# Substitutions in a minibinder against a RimP C-terminal domain-containing protein

The target was the ribosome maturation factor RimP C-terminal domain-containing protein from Mycoplasmatota.

Target sequence: MNYLKILKDHFNDQIISAKITEAVFGKTLTIEVNANNLDLVIQYTQQIERYLEEINAYPDDLNIEVLSKGEDLNLNLENLNLYLEKMVKLSFVKPIEKELIMIGKIIQVNDDSIILQWNQKGRIRKIHIEKENIKTGEIYIKF

Starting binder sequence: NIPNPLKYYSIIARKTGFRLEVEVSSNDPDEEIDKIVDERMEKAKELHEKNVELGKDPKVKEISDEEYDEIKEEAKKRIKEALKQ

This is the structural model for those sequences.
Amino acid sequence: MNYLKILKDHFNDQIISAKITEAVFGKTLTIEVNANNLDLVIQYTQQIERYLEEINAYPDDLNIEVLSKGEDLNLNLENLNLYLEKMVKLSFVKPIEKELIMIGKIIQVNDDSIILQWNQKGRIRKIHIEKENIKTGEIYIKF
Amino acid sequence: NIPNPLKYYSIIARKTGFRLEVEVSSNDPDEEIDKIVDERMEKAKELHEKNVELGKDPKVKEISDEEYDEIKEEAKKRIKEALKQ
Repeated sequence: MNYLKILKDHFNDQIISAKITEAVFGKTLTIEVNANNLDLVIQYTQQIERYLEEINAYPDDLNIEVLSKGEDLNLNLENLNLYLEKMVKLSFVKPIEKELIMIGKIIQVNDDSIILQWNQKGRIRKIHIEKENIKTGEIYIKF
Repeated sequence: NIPNPLKYYSIIARKTGFRLEVEVSSNDPDEEIDKIVDERMEKAKELHEKNVELGKDPKVKEISDEEYDEIKEEAKKRIKEALKQ
């Protein structure tokens, strides 16, 4: 059964890919959808299940996995000045304040370091972070 | 336009009706992904066992603790692999 064709015929370009994979929990239909928020991903998952049931293409031994990828929010770690005054989520090579991950605002960018304004459970702190200790980073938007 | 977070959802349907929904970012380190999946798995398990106890949906069936652990570890693996593509 060609699930990609079936799903694209009904859902159009909202379906990016669909393929059968094998998981430890059994045969799985893995679907990538064009969505940028939680509610939309949930709606597509429910609509896909309903549609496959309707057309008798949802056998009892088939699991469904739905993926979404938002915009690439990865920070350009070579030019952190672009993100001055932006909320970011940083991961570290070595812990800072016993945290491997911090969410905060970049308020200063130096040659080899940044200052992150971090809300530690209601206490606003300014954390000095060496650029070499930043493993990954992304733009963070709070809802 | 909502650029963050990136999402990964896993539905393990049909045989038991179990559902797992996980929200992660493409930049989450593996350790954070593990922690997120552990937390979501506990919530999904609680909901599933409540639905099994209610007995109102014949498609919702018991899952052993061993099977929950297998689903959890496979979900971690699949989420990490998906984020690398």

All structures and effects described here were computed, and none was measured.

(1) The L6H+E21K mutant was predicted to bind about as tightly as the reference, meaning the best design so far, here the starting binder. In the binder's first strand, H6 only grazed target S68, K69 and G70, as the leucine had. In the second strand, K21 rested against target I42, which the glutamate had hardly reached. This modest change in contact brought no net benefit, and neither substitution was kept.

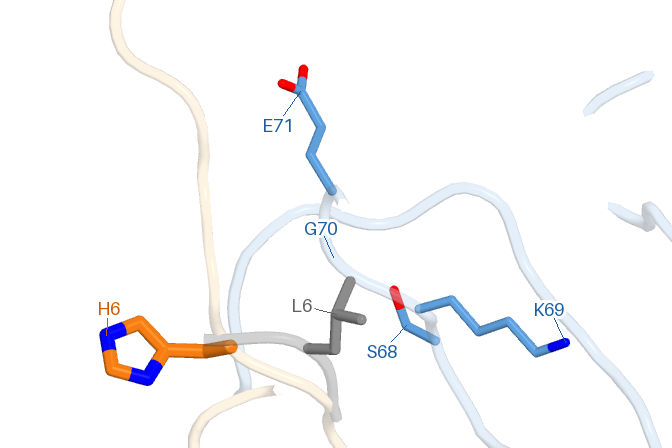
L6H near target S68, K69, G70 and E71, with the old side chain gray, the new one orange and target residues blue. The close-ups each come from a single predicted structure, whose polar contacts are dashed; the description keeps to bonds found in a majority of the models.

(2) P29N was likely neutral for binding. The binder's loop proline had lain against target S91 and I101, whereas the asparagine found no lasting partner. The binder moved on the target, and its S25 lost a hydrogen bond to target E138. These contacts appeared dispensable, and the reference was unchanged.

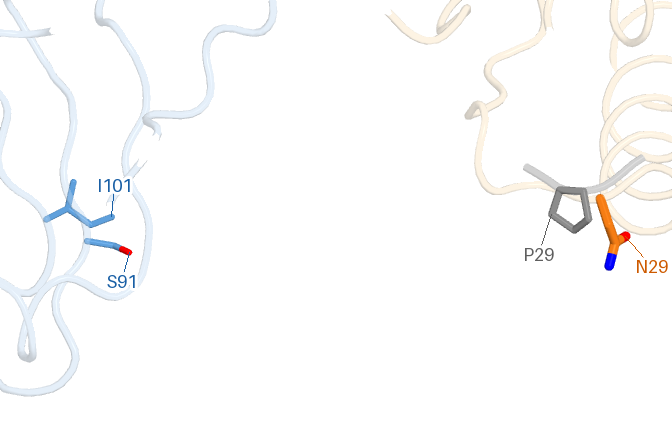
P29N with target S91 and I101.

(3) P3I gave a predicted gain in affinity. The proline, in the binder's N-terminal loop, had contacted target E71, L73 and I141, yet the isoleucine made no consistent contact, and binder S25 and N27 also lost interactions. The contacts therefore did not explain the gain. Removing the proline may have let the backbone adopt a more suitable path. This mutant became the reference.

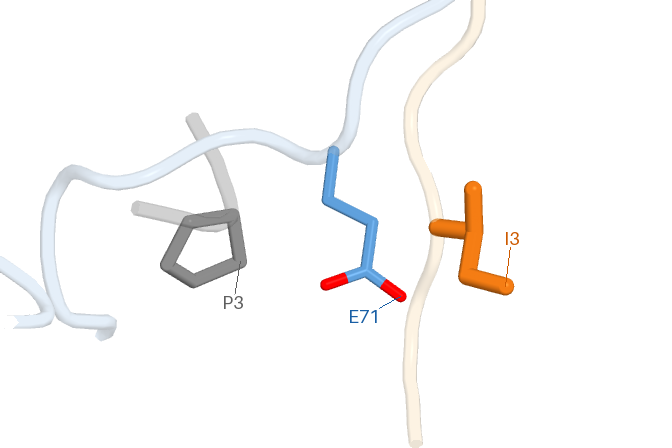
P3I with target E71, the old binder superimposed on the new pose.

(4) The S10D mutant was predicted to bind far more weakly than the reference. S10, in the first strand, had formed a main-chain hydrogen bond with target V66. The aspartate lost that bond and only brushed target Y58 and I64. The binder was displaced, and the main-chain bond between its K7 and target S68 also disappeared. A charged side chain probably could not be accommodated where the binder and target strands paired, so serine was retained.

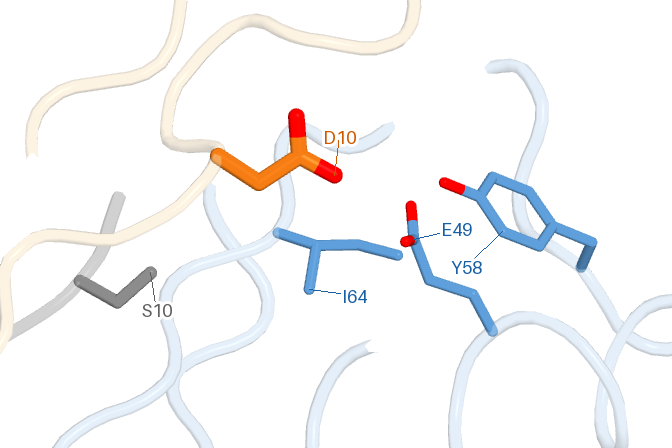
S10D with target E49, Y58 and I64, the old binder superimposed on the new pose.

(5) K7M was likely beneficial for binding. The methionine, also in the first strand, lay only loosely against target S68 and K69 and lacked the lysine's main-chain bond to S68. Its neighbors gained contacts, however: binder L6 paired with the backbone of target G70 and met D72, while binder S10 formed a hydrogen bond to target T45. Removing a positive charge near target K69 may have helped the strand settle. The substitution was carried forward.

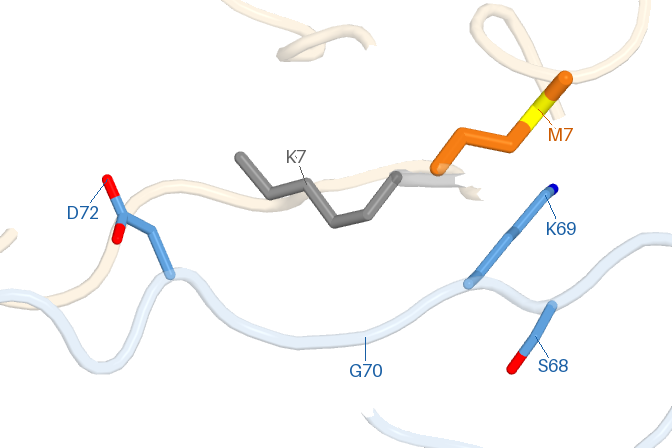
K7M with target S68, K69, G70 and D72.

(6) V22P produced a large predicted loss in affinity. The valine, in the second strand, had made only marginal contact with target L38, and the mutant could not be placed reliably on the target. Proline lacks an amide hydrogen and fits poorly within a β-sheet, so damage to the binder's own fold was a plausible cause. It was discarded.

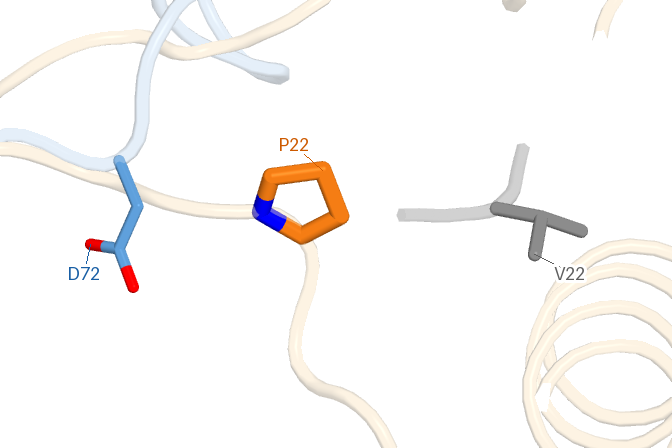
V22P with target D72, the mutant superimposed on the earlier design's pose.

(7) The A82I mutant was expected to bind more loosely than the reference. A82, in the binder's second helix, had made a hydrogen bond through its backbone to target K69. The isoleucine exchanged this for contact with target L67. Along the same helix, binder E70, E74 and R78 lost contacts with target V24, A23 and T21, respectively. The bulkier side chain may have nudged the helix out of place, and alanine was retained.

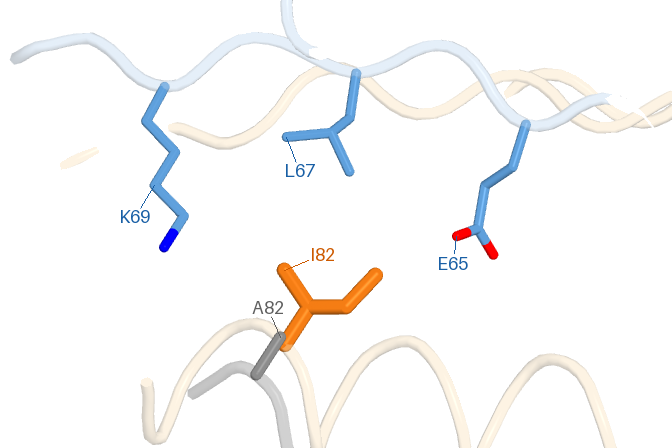
A82I with target E65, L67 and K69.

(8) K15G was likely detrimental to binding. This position, in the loop between the binder's strands, made little contact in either form: the lysine skimmed target N63 and the glycine target D60. Elsewhere, binder S10 lost its bond to target T45, and binder E21 its contact with target L38. Glycine may have loosened the loop, or the positive charge may have suited the acidic target surface nearby. K15 stayed.

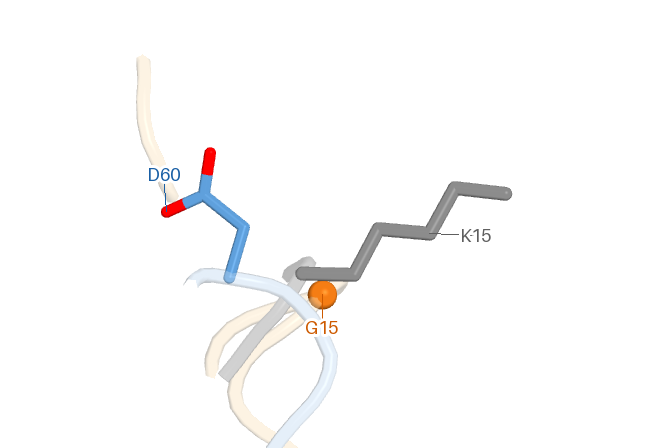
K15G with target D60.

(9) R14F left the predicted affinity essentially unchanged. In the same loop, the arginine had formed salt bridges with target E53 and D60 and hydrogen bonds to the backbone of target Y58 and P59. The phenylalanine instead lay against target F25 and N63. The binder repositioned, with its M7 replacing L6 as the main-chain partner of target G70. Aromatic contact in this alternative arrangement may have offset the lost polar interactions. The substitution was not adopted.

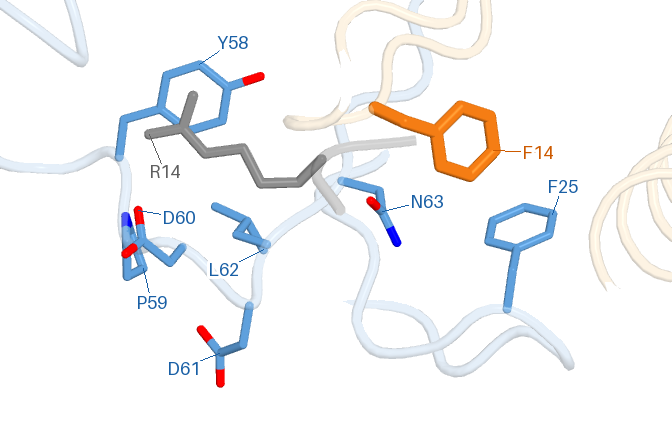
R14F with target F25 and the Y58 to N63 segment.

(10) The L6I+A13L mutant was predicted to bind more tightly than the reference. Near the start of the first strand, I6 preserved the main-chain bond to target G70 and the contact with D72, though not that with E71. At the far end, L13 reached target F25 and N63, where the alanine had scarcely met N63. Binder I3 also came to rest on target Y83 and K86. Better coverage of F25 and the strand preference of isoleucine were both plausible contributions, but the substitutions were not tested separately. Both entered the reference.

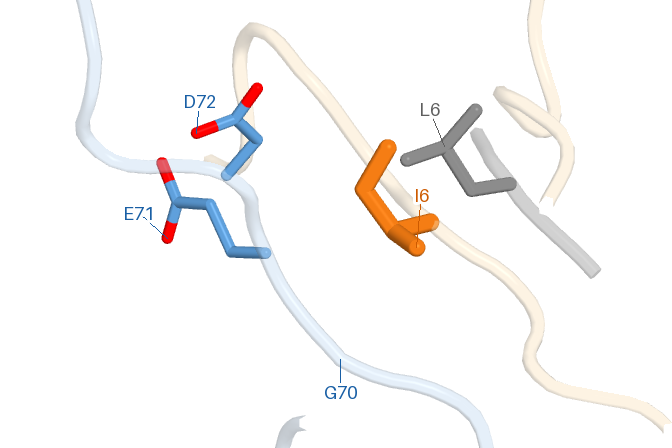
L6I with target G70, E71 and D72.

(11) E74D was likely neutral for binding. The shorter acid, in the second helix, no longer reached target A23, but it preserved the hydrogen bond to the backbone of target V24 and the contacts with V24 and F25. Those interactions were apparently sufficient. The reference kept its glutamate.

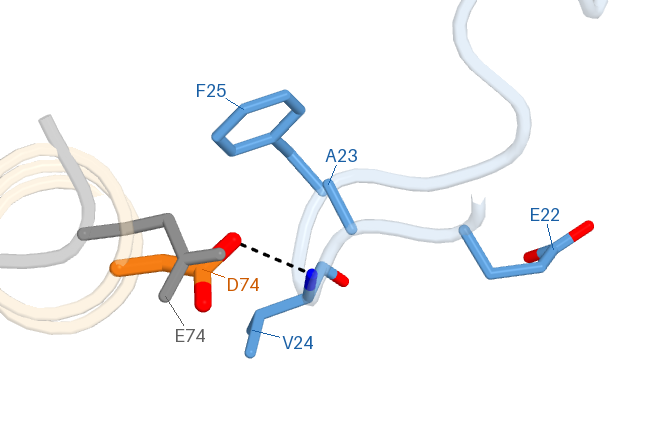
E74D with target E22, A23, V24 and F25.

(12) Y9E gave a predicted loss in affinity. The tyrosine, in the first strand, had both leaned on target E65 and formed a hydrogen bond with it. The glutamate remained in contact but lost the bond and placed one negative charge beside another. Repulsion, together with the missing bond, probably accounted for the result, and Y9 was retained.

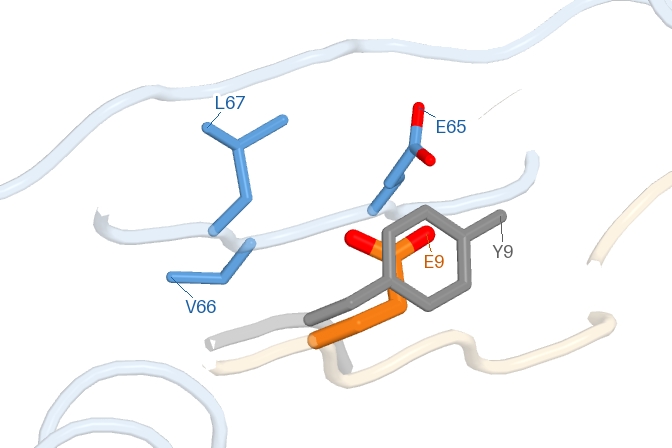
Y9E with target E65, V66 and L67.

(13) The M7I+Y8L mutant was predicted to be on par with the reference. I7 made firmer contact with target K69 than the methionine had. L8 lost the tyrosine's hydrogen bond to the backbone of target N36, but still lay against target N36, N37, L38, V41 and S68 and kept the main-chain bond to S68. Filling this site may have mattered more than the hydroxyl group, although compensation between the substitutions could not be excluded. Neither was kept.

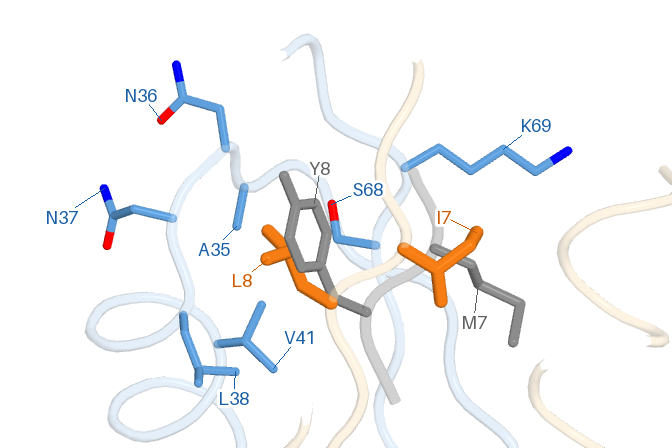
Y8L and M7I with target A35, N36, N37, L38, V41, S68 and K69.

(14) R14K+R19K was likely neutral for binding. In the loop, K14 maintained the salt bridges to target E53 and D60, consistent with its conserved charge. In the second strand, K19 lost the arginine's salt bridge to target E49 and found no other stable partner. That bridge thus seemed to contribute little in this combination. Both arginines remained in the reference.

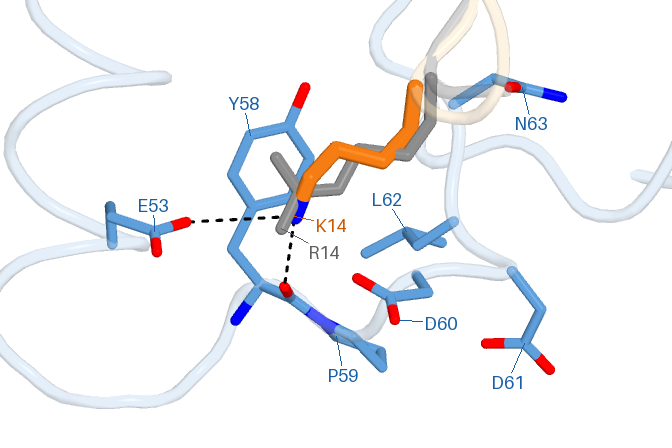
R14K with target E53 and the Y58 to N63 segment.

(15) I3Q+P5E brought no appreciable change in predicted affinity. Q3 gave up the isoleucine's contacts with target L82, Y83 and K86, while position 5, at the start of the first strand, remained only lightly engaged near target G70. Binder N4 also lost hydrogen bonds to target D72 and Y83. This tolerance suggested that the earlier benefit of P3I owed more to removing proline than to adding a hydrophobic side chain, though P5E complicated the comparison. The pair was not carried forward.

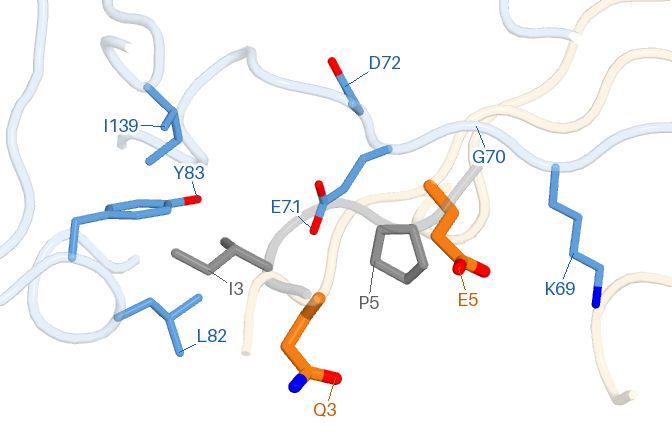
I3Q and P5E with target K69, G70, E71, D72, L82, Y83 and I139.

(16) The E21L mutant was expected to bind about as well as the reference. The leucine contacted target L38 and I42 from the second strand, just as the glutamate had. A nonpolar side chain might seem a better match for this patch, but the aliphatic part of glutamate, like that of lysine earlier, may already have been adequate. E21 was retained.

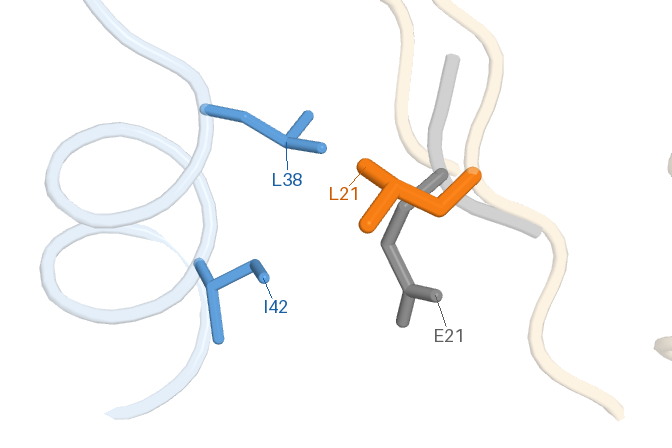
E21L with target L38 and I42.

(17) N1D was likely neutral for binding. Both asparagine and aspartate made only glancing contact with target E71. The added charge, at the binder's loosely engaged N terminus, was probably too peripheral to matter, and the substitution was not kept.

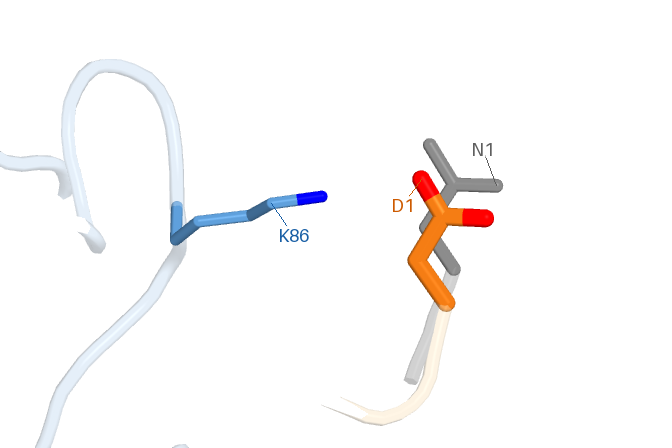
N1D with target K86.

The best design carried P3I+L6I+K7M+A13L. It was predicted to bind far better than the starting binder, and its interface was modelled with confidence.

Final binder sequence: NIINPIMYYSIILRKTGFRLEVEVSSNDPDEEIDKIVDERMEKAKELHEKNVELGKDPKVKEISDEEYDEIKEEAKKRIKEALKQ

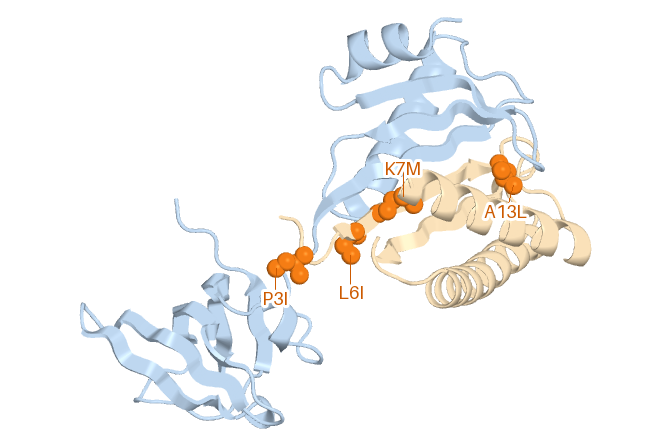
The final complex, with the target pale blue, the binder pale orange and side chains that differ from the start shown as orange spheres.

Overall, the predictions favored a binder strand running along the target's I64 to G70 segment, held by main-chain bonds from binder positions 6, 8, 10 and 12. Along this strand they favored a small, uncharged serine at 10 facing target T45, and a tyrosine at 9 able to hydrogen-bond to target E65. Tyrosine or leucine filled the site at 8 beside target L38 and V41. A nonpolar residue was preferred to lysine at 7, and isoleucine at 6 was favored jointly with leucine at 13, which covered target F25.

The binder's second helix supplied another contact surface, with glutamate or aspartate at 74 against target V24 and F25, the untested R78 bridging to target E65, and a small residue at 82. Arginine or lysine at 14 complemented target E53 and D60, although phenylalanine was tolerated in a different arrangement. Positions 1, 21 and 29 accepted the alternatives tried. The predictions disfavored acids at 9 and 10, proline at 3 and especially at 22, glycine at 15, and the added bulk of isoleucine at 82.